# Side-chain preferences at a nanobody interface with 6-carboxy-5,6,7,8-tetrahydropterin synthase

A glutamine on one helix of the target, 6-carboxy-5,6,7,8-tetrahydropterin synthase from Myxococcia, marks the place where the three CDR loops of the starting nanobody converge. The site around it includes acidic and basic side chains, nearby loops and several strand residues. All structures and outcomes described here are computational predictions, and none has been measured in an experiment.

Target sequence, possibly one domain of the enzyme: MVAFRPGIVWTQISHRRRNLQRPLYLPWRHTLMKRFGIRVDKQYFNFGSAHFLLFPDGTREELHGHNYQCTVDVIGALGDGDVVLDFIPFKPIVKQCCDELDHLTLLPRDSKWLTITEHEKEIEVWHGEDRFIFPKRDVRILPIPNTSSERLAEFIAGEILKRTRKMLPTTQIHSIRVSVQESPGQAGIFEETLTD

Starting nanobody (VHH), 122 residues: QVQLVESGGGLVQAGGSLRLSCAASGSVSGILTVGWYRQAPGKQRELVAVISRTGSTAYADSVEGRSTISSDNAKNTVYLQLSSLKPEDTAVYYCNASAGGRSGLEPLEHYWGQGTQVTVSS

A model of the two together, with the target as the first chain:
Amino acid sequence: MVAFRPGIVWTQISHRRRNLQRPLYLPWRHTLMKRFGIRVDKQYFNFGSAHFLLFPDGTREELHGHNYQCTVDVIGALGDGDVVLDFIPFKPIVKQCCDELDHLTLLPRDSKWLTITEHEKEIEVWHGEDRFIFPKRDVRILPIPNTSSERLAEFIAGEILKRTRKMLPTTQIHSIRVSVQESPGQAGIFEETLTD
Amino acid sequence: QVQLVESGGGLVQAGGSLRLSCAASGSVSGILTVGWYRQAPGKQRELVAVISRTGSTAYADSVEGRSTISSDNAKNTVYLQLSSLKPEDTAVYYCNASAGGRSGLEPLEHYWGQGTQVTVSS
Repeated sequence: MVAFRPGIVWTQISHRRRNLQRPLYLPWRHTLMKRFGIRVDKQYFNFGSAHFLLFPDGTREELHGHNYQCTVDVIGALGDGDVVLDFIPFKPIVKQCCDELDHLTLLPRDSKWLTITEHEKEIEVWHGEDRFIFPKRDVRILPIPNTSSERLAEFIAGEILKRTRKMLPTTQIHSIRVSVQESPGQAGIFEETLTD
Repeated sequence: QVQLVESGGGLVQAGGSLRLSCAASGSVSGILTVGWYRQAPGKQRELVAVISRTGSTAYADSVEGRSTISSDNAKNTVYLQLSSLKPEDTAVYYCNASAGGRSGLEPLEHYWGQGTQVTVSS
């Protein structure tokens, strides 16, 4: 019981609380200090892609490529068998998400600096006076504003979550963290907490 | 639009082999990956194997060493060869293709076949 000063409106903690804090009642609050998770980081979680960044002043770097490597961490509740999720079906989900980016030029649909026009067999891209033309089969247009490693990590995390919820519906994922390494020692990271 | 038709399922004795086929038609040039999934009664659907448009493959641990996914691009067909079959391999097997995402307005789509039953008797 929290002691209250005279003249203050008591809120019953009284007990009673609630709820903003569904997972917080309070055995769960004690177990917040315990967090269980898994990591998958197989070498085949990779994709080789071309891209360019747009900078805040509206300038662009030259088109180039990276051999990206993906690592995924999931924090969640222990289910049956004291595991967060089953690795066996999860690893192929991550692999497929990576393969869908592999050997492609990645373009940011939501960039305010690009004009991307689809033709019958080609994708045309303008940045200022610079023009690119790509065969459609060589391109993937992503719903992100820039193709930074952080935004690629965010995109991949969304795809993994969507498929995991569909394929592994009994898992209770509390957070996901995706690391997209563009070169050794350099990675963009996206992390999202999923408390609902 | 992509249409997928699975075939090659059936009843087989434990220790036997089976080759599943997934024939793709429609806008097949937009396919990025093809995967095989399975769902046993009372269990969740699981990915079994995937092949990318560049020929890269991955397998679920439960079938690694006993399965091969391959493609015949001339026939627009992806195969899953299963060997050393076990009763726990009994399931409906589904083909999945991911395709699209080249238009800025259209997301990547997943297409599914109707499934083919594999039953492994002991």

Residues are numbered sequentially along each chain, without an antibody numbering scheme. The central glutamine is target Gln96, which initially forms hydrogen bonds with binder Thr33, Tyr37 and Asn96. Every substitution is made in the binder. Each mutant is built from and compared with the working design, the best sequence obtained up to that point.

(1) Leu32→Asp has a strongly negative predicted effect. The CDR1 leucine rests against target Glu100, whereas the mutant cannot be placed on the target with confidence. Aspartate removes a nonpolar surface and would bring a negative charge close to the glutamate. Either change could be costly, but without a reliable complex the explanation remains an inference.

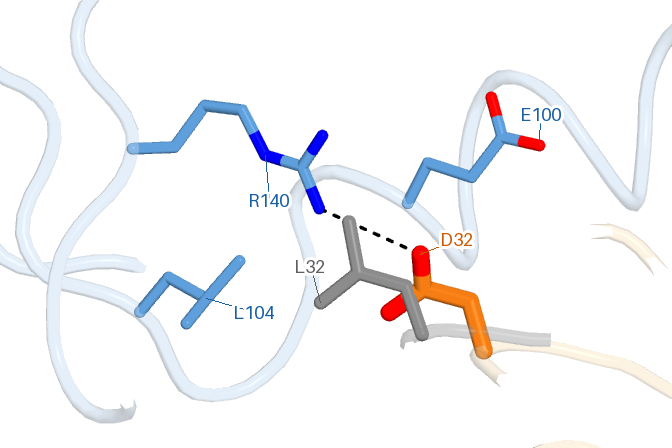
Leu32→Asp near target Glu100, Leu104 and Arg140, with the old side chain in gray, the new one in orange and target residues in blue. Only one of the repeated predictions is pictured each time, with dashes for its possible hydrogen bonds; some don't hold up in repeat predictions, and the text doesn't count them.

(2) Ser52→Lys/Arg53→Lys scores far below the working design. In CDR2, Ser52 lies against target Asp99, and Arg53 donates hydrogen bonds to the backbone of target Asp102, His103 and Arg137. No dependable binding mode emerges for the mutant. Lysine keeps the charge of arginine but lacks its broad array of donors, and a lysine at 52 needs much more room than serine. The two effects cannot be separated.

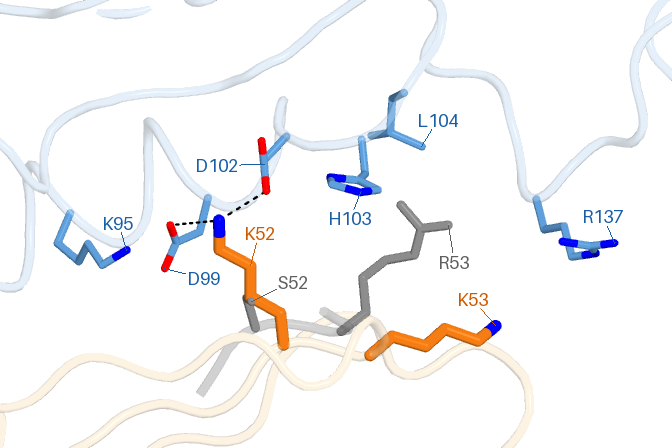
Ser52→Lys/Arg53→Lys beside target Asp99, Asp102, His103 and Arg137.

(3) For Leu32→Tyr, the predicted effect is negative. The leucine's contact with target Glu100 again gives way to an uncertain placement of the nanobody. Tyrosine adds no charge, so repulsion cannot be the whole story at this position. A compact, branched hydrocarbon may simply fit better than a long, flat ring.

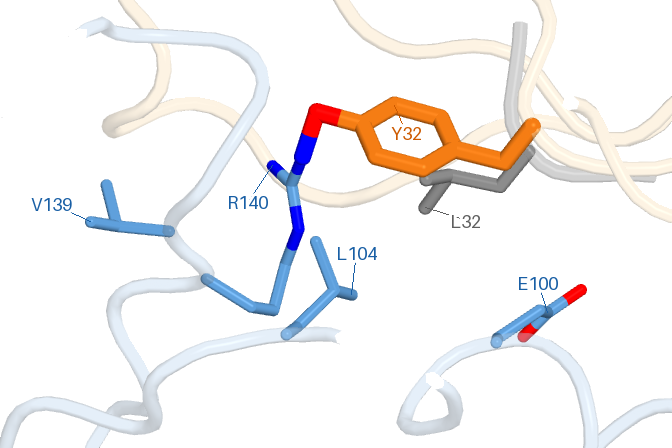
Leu32→Tyr with target Glu100, Leu104, Val139 and Arg140.

(4) Ala58→Gly/Leu108→Thr scores below the working design. Ala58 in CDR2 touches target Lys95, while Leu108 in CDR3 lies against target Glu100 and Arg140. Both substitutions remove nonpolar surface of the kind that can cover the hydrocarbon stems of charged side chains. The mutant's orientation is too uncertain to show which loss matters more.

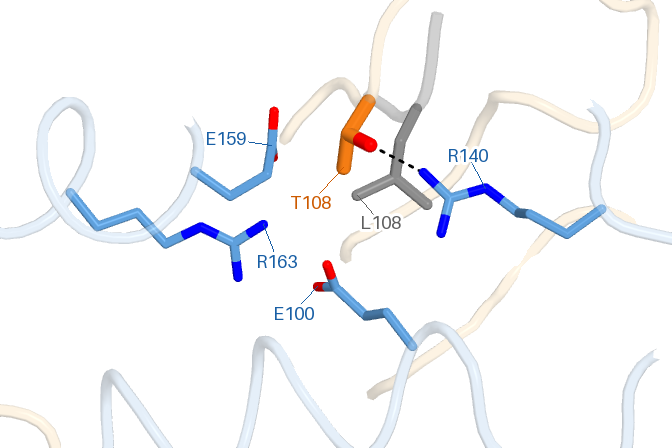
Leu108→Thr near target Glu100, Arg140, Glu159 and Arg163.

(5) The predicted effect of Leu105→Phe is large and positive. Leucine at this CDR3 position makes no persistent contact, but phenylalanine settles against target Arg109, Ile116, Glu118 and Ile141. The isoleucines offer a hydrophobic patch flanked by the stems of the charged residues, and the broader ring probably covers surface that leucine cannot hold. This mutant becomes the working design.

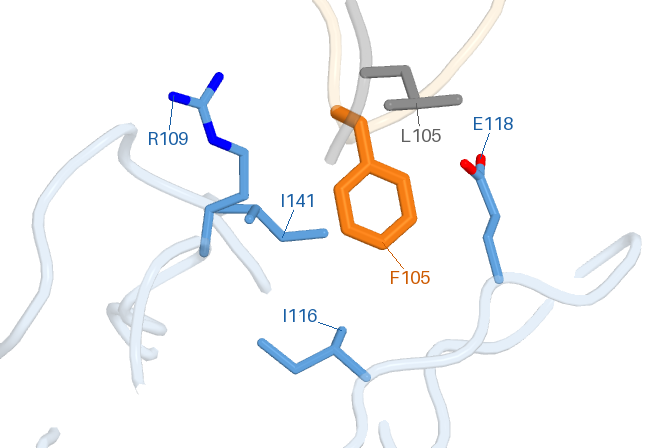
Leu105→Phe among target Arg109, Ile116, Glu118 and Ile141.

(6) With Ala58→Gln/Ser103→Asn, the design scores far below its parent. Ala58 now touches target Tyr44 as well as Lys95, and glutamine retains only the lysine contact. In CDR3, Asn103 preserves the serine's hydrogen bond to target Glu118. The nanobody shifts, gaining hydrogen bonds from CDR3 to target Arg109, Arg137 and Ile141. It loses the salt bridge from binder Asp61 to target Lys91, along with packing of binder Thr33 on target Asp99 and binder Gln44 on target Pro169. The new bonds apparently fail to compensate, though neither substitution can be singled out.

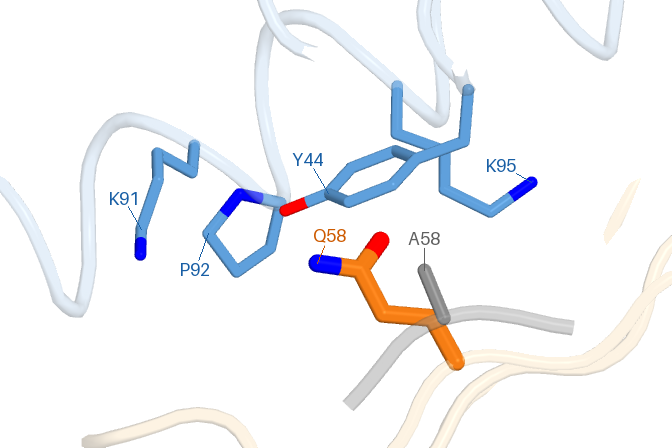
Ala58→Gln beside target Tyr44, Lys91, Pro92 and Lys95.

(7) Gly100→Leu/Glu106→Leu scores above the working design. Neither original CDR3 residue has a stable partner on the target. The new Leu100 packs against target Arg137, and binder Leu32 gains a contact with target Leu104, while Leu106 remains unengaged. Added packing is a plausible source of the gain, but replacing a flexible glycine or removing a charge could also alter the loop. Both substitutions are carried forward.

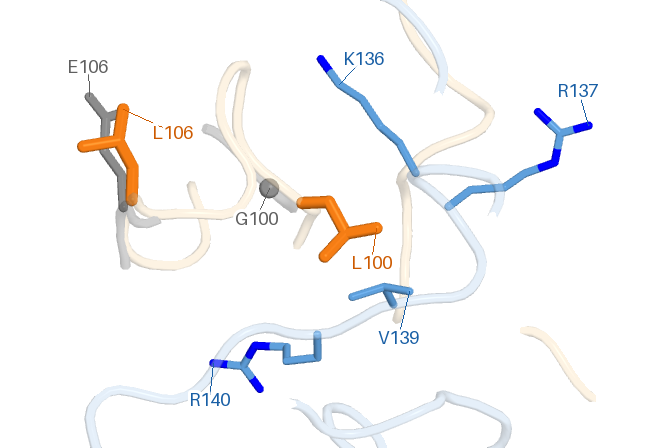
Gly100→Leu/Glu106→Leu near target Lys136, Arg137, Val139 and Arg140.

(8) Leu108→Trp scores far below the working design. Tryptophan keeps the leucine's packing against target Glu100 and Arg140, adds a hydrogen bond to Glu100, and reaches target Phe155 and Glu159. Meanwhile, binder Leu32 loses touch with target Leu104. The bulky indole may disturb neighbouring packing, although the contacts alone hardly account for so large a decline.

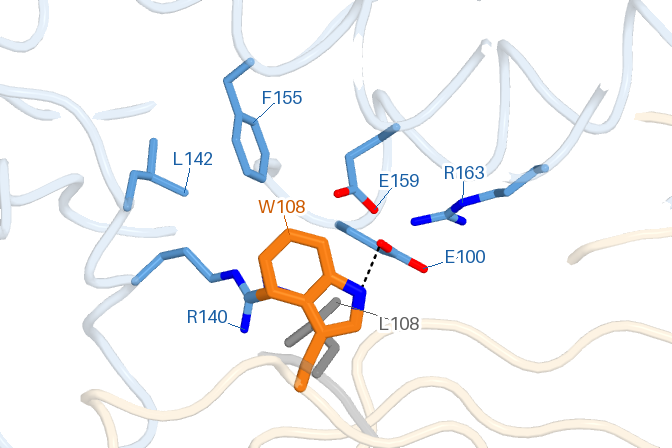
Leu108→Trp with target Glu100, Arg140, Phe155 and Glu159.

(9) For Leu32→Ser, the predicted effect is strongly negative. Where leucine spans target Glu100 and Leu104, serine only grazes target Asp99 and Glu100. Binder Leu100 also loses its contact with target Arg137, suggesting that CDR1 helps to support CDR3. Together with the aspartate and tyrosine mutants, this points to a need for both the nonpolar character and the shape of leucine.

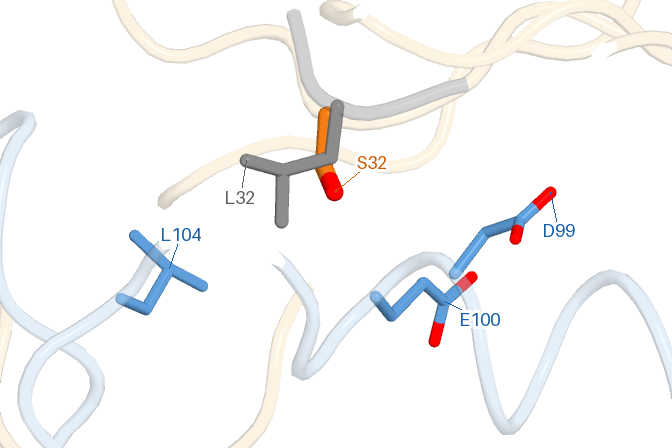
Leu32→Ser beside target Asp99, Glu100 and Leu104.

(10) Arg102→Pro has a positive predicted effect. The CDR3 arginine makes only glancing contact with target Glu118 and Lys136. With proline in its place, the backbone at this position accepts a hydrogen bond from target Lys136. Proline may restrain the loop in a suitable conformation, and removing a positive charge near the lysine may also help. The substitution joins the working design.

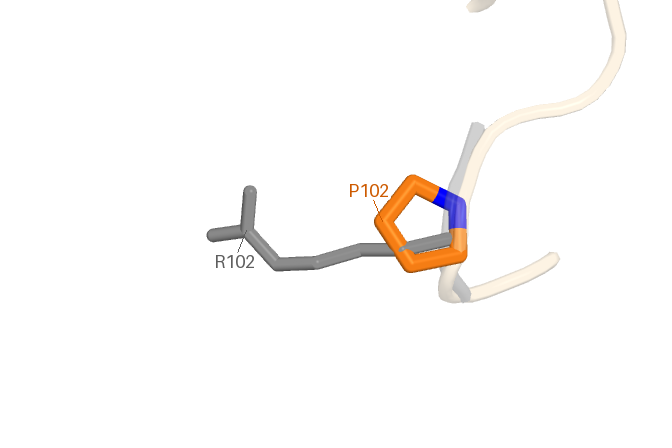
Arg102→Pro, with no target residue near enough to be drawn.

(11) Gly104→Pro leaves the predicted outcome essentially unchanged. The backbone of this CDR3 glycine forms a hydrogen bond with target Glu118, which proline, lacking an amide hydrogen, cannot donate. Its ring instead packs against target Ile123, Lys136 and Ile141, while binder Thr33 loses its hydrogen bond to target Gln96 and its contact with target Asp99. Gains and losses appear to cancel, and glycine is retained.

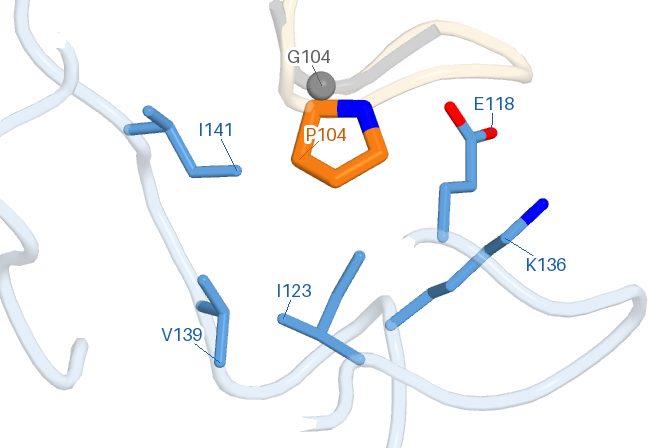
Gly104→Pro among target Glu118, Ile123, Lys136 and Ile141.

(12) The double mutant Leu100→Gln/Phe105→Leu scores far below the working design. Gln100 trades packing on target Arg137 for a hydrogen bond to the backbone of target Val139. Leu105 touches only target Ile141, giving up the ring's contacts with Arg109, Ile116 and Glu118. Further away, binder Leu47 and Val50 lose contact with target Ile93 and Pro92, respectively. Mutant 5 isolates the advantage of phenylalanine, so its removal probably contributes, but the glutamine's share is unknown.

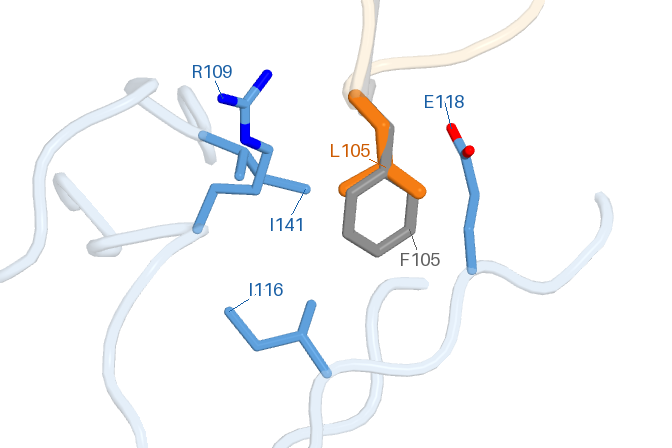
Phe105→Leu with target Arg109, Ile116, Glu118 and Ile141.

(13) The predicted effect of Leu32→Tyr/Thr33→Asn is strongly negative. In the working design, Leu32 covers target Glu100 and Leu104, while its CDR1 neighbour Thr33 bonds to target Gln96 and packs against both Gln96 and Asp99. The mutant has no reliably modelled complex. Tyrosine alone is unfavorable in mutant 3, so this result says little about asparagine itself.

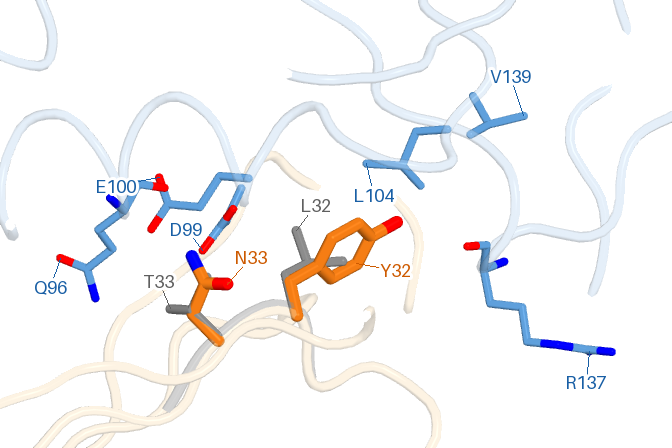
Leu32→Tyr/Thr33→Asn superimposed on the working design's pose, near target Gln96, Asp99, Glu100 and Leu104.

(14) Ala58→Leu scores about level with the working design. Leucine preserves the contacts with target Tyr44 and Lys95 and adds target Pro92, while binder Thr54 gains a hydrogen bond to target Asp102. In exchange, binder Thr33, Leu47 and Val50 lose packing on target Gln96, Ile93 and Pro92, respectively. The position evidently tolerates a larger nonpolar group, which seems only to redistribute the contacts. Alanine stays.

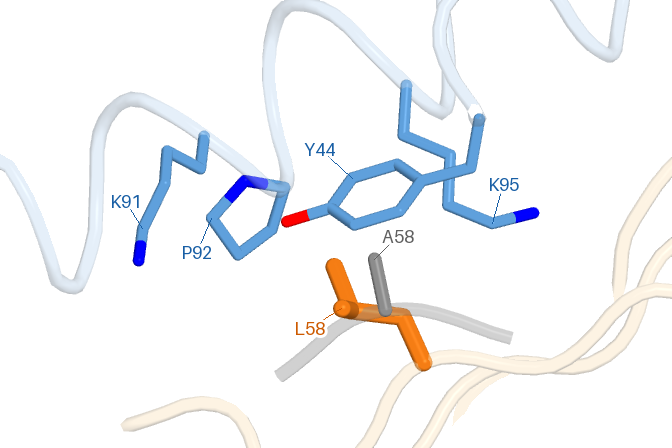
Ala58→Leu beside target Tyr44, Lys91, Pro92 and Lys95.

(15) Leu32→Arg/Ser98→Asn has a large negative predicted effect. Both original residues engage target Glu100: Leu32 packs against it and target Leu104, and Ser98 in CDR3 both touches it and forms a hydrogen bond with it. The mutant's position on the target is unresolved. Arginine might be expected to complement the glutamate, but there is no evidence here that it does. The result fits a preference for leucine, although the asparagine may share responsibility.

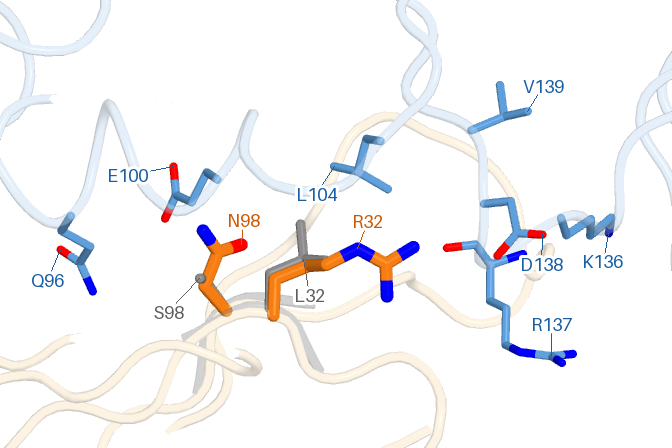
Leu32→Arg/Ser98→Asn overlaid on the working design's pose, with target Gln96, Glu100, Leu104 and Arg137.

(16) Ser52→Asp scores far below the working design. Serine fits against target Asp99, whereas aspartate brings its negative charge close to target Asp102. The nanobody moves, and binder Leu32, Thr33 and Leu47 lose packing on target Glu100, Gln96 and Ile93, respectively. Repulsion is a likely cause. Since the mutant containing Lys52 also fares poorly, a small neutral residue seems the safest choice beside this acidic patch.

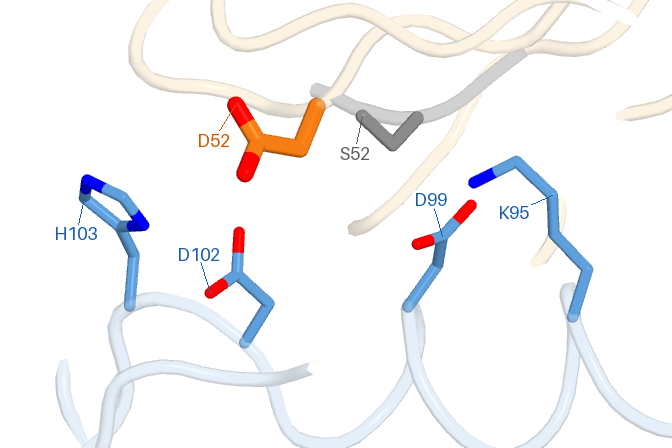
Ser52→Asp near target Lys95, Asp99, Asp102 and His103.

(17) For Thr33→Ser, the predicted effect is approximately neutral. Threonine forms a hydrogen bond with target Gln96 and packs against Gln96 and Asp99, while serine merely brushes the glutamine. As in mutant 11, these interactions can be lost at little overall cost, so they may contribute less than their central location suggests. The working design keeps threonine.

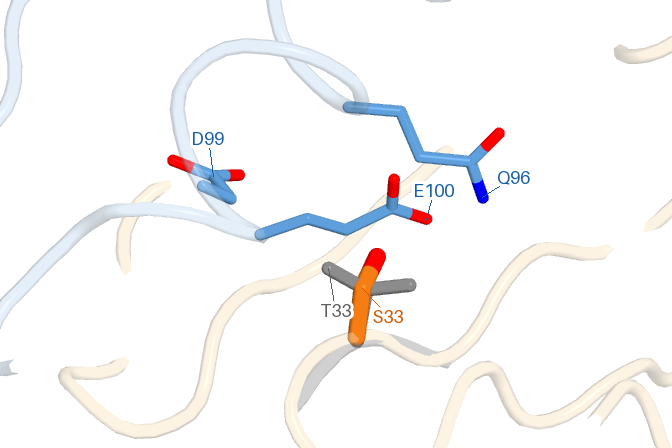
Thr33→Ser with target Gln96, Asp99 and Glu100.

(18) Asn96→Tyr scores far below the working design. By this stage the CDR3 asparagine only skims target Gln96, and tyrosine makes similarly marginal contact with target Gln96, Glu100 and Arg163. Binder Arg45 and Leu47 gain packing on target Met167 and Gln96, respectively, but Leu47 leaves target Ile93 and binder Thr33 disengages from Gln96. The Thr33 loss alone is an unlikely explanation, given the previous mutant. The ring may instead crowd the centre of the interface without finding a close fit.

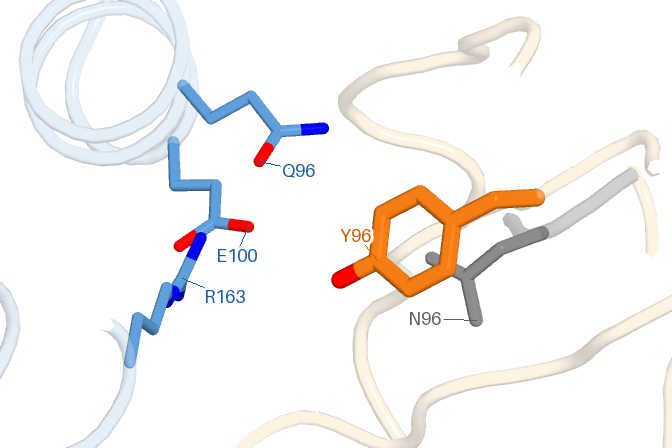
Asn96→Tyr near target Gln96, Glu100 and Arg163.

The best design overall is mutant 10, which carries Gly100→Leu/Arg102→Pro/Leu105→Phe/Glu106→Leu, all in CDR3. It scores far above the starting nanobody, and its interface is modelled with confidence.

Final sequence: QVQLVESGGGLVQAGGSLRLSCAASGSVSGILTVGWYRQAPGKQRELVAVISRTGSTAYADSVEGRSTISSDNAKNTVYLQLSSLKPEDTAVYYCNASALGPSGFLPLEHYWGQGTQVTVSS

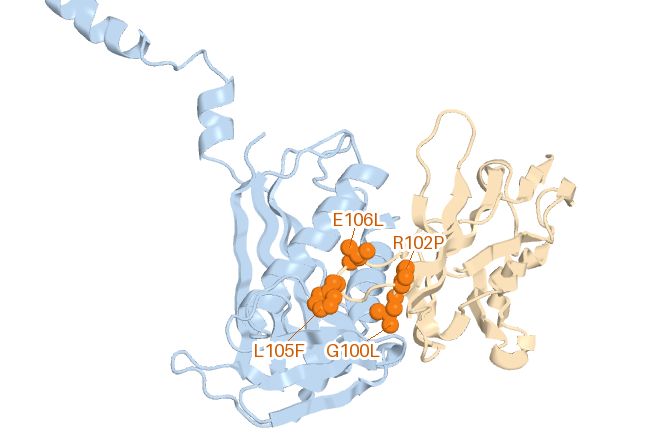
The complete final complex, with the target in pale blue, the binder in pale orange and side chains that differ from the start as orange spheres.

For this target, the predictions favor well-fitted nonpolar side chains, even where the surface is charged. The clearest preferences are for an aromatic ring at binder position 105, over target Ile116 and Ile141, and for leucine at 32, against target Glu100 and Leu104. Leucine also suits position 108, beside target Glu100 and Arg140. Proline is favored over arginine at binder position 102, near target Lys136, while the leucines at 100 and 106 are supported only as a pair.

Around this packing, the modelled interface retains hydrogen bonds from binder Arg53 to the backbone of target Arg137, from binder Ser98 to target Glu100, and from binder Ser103 to target Glu118. Framework Asp61 and Glu64 pair with target Lys91. None of these binder residues is tested alone. Binder position 52 appears to need a small neutral side chain, whereas 33 accepts threonine or serine, 58 alanine or leucine, and 104 glycine or proline. The predictions disfavor acidic residues at binder positions 32 and 52, a small polar residue at 32, and bulky aromatics at 32, 96 and 108, even when a larger side chain reaches more of the target.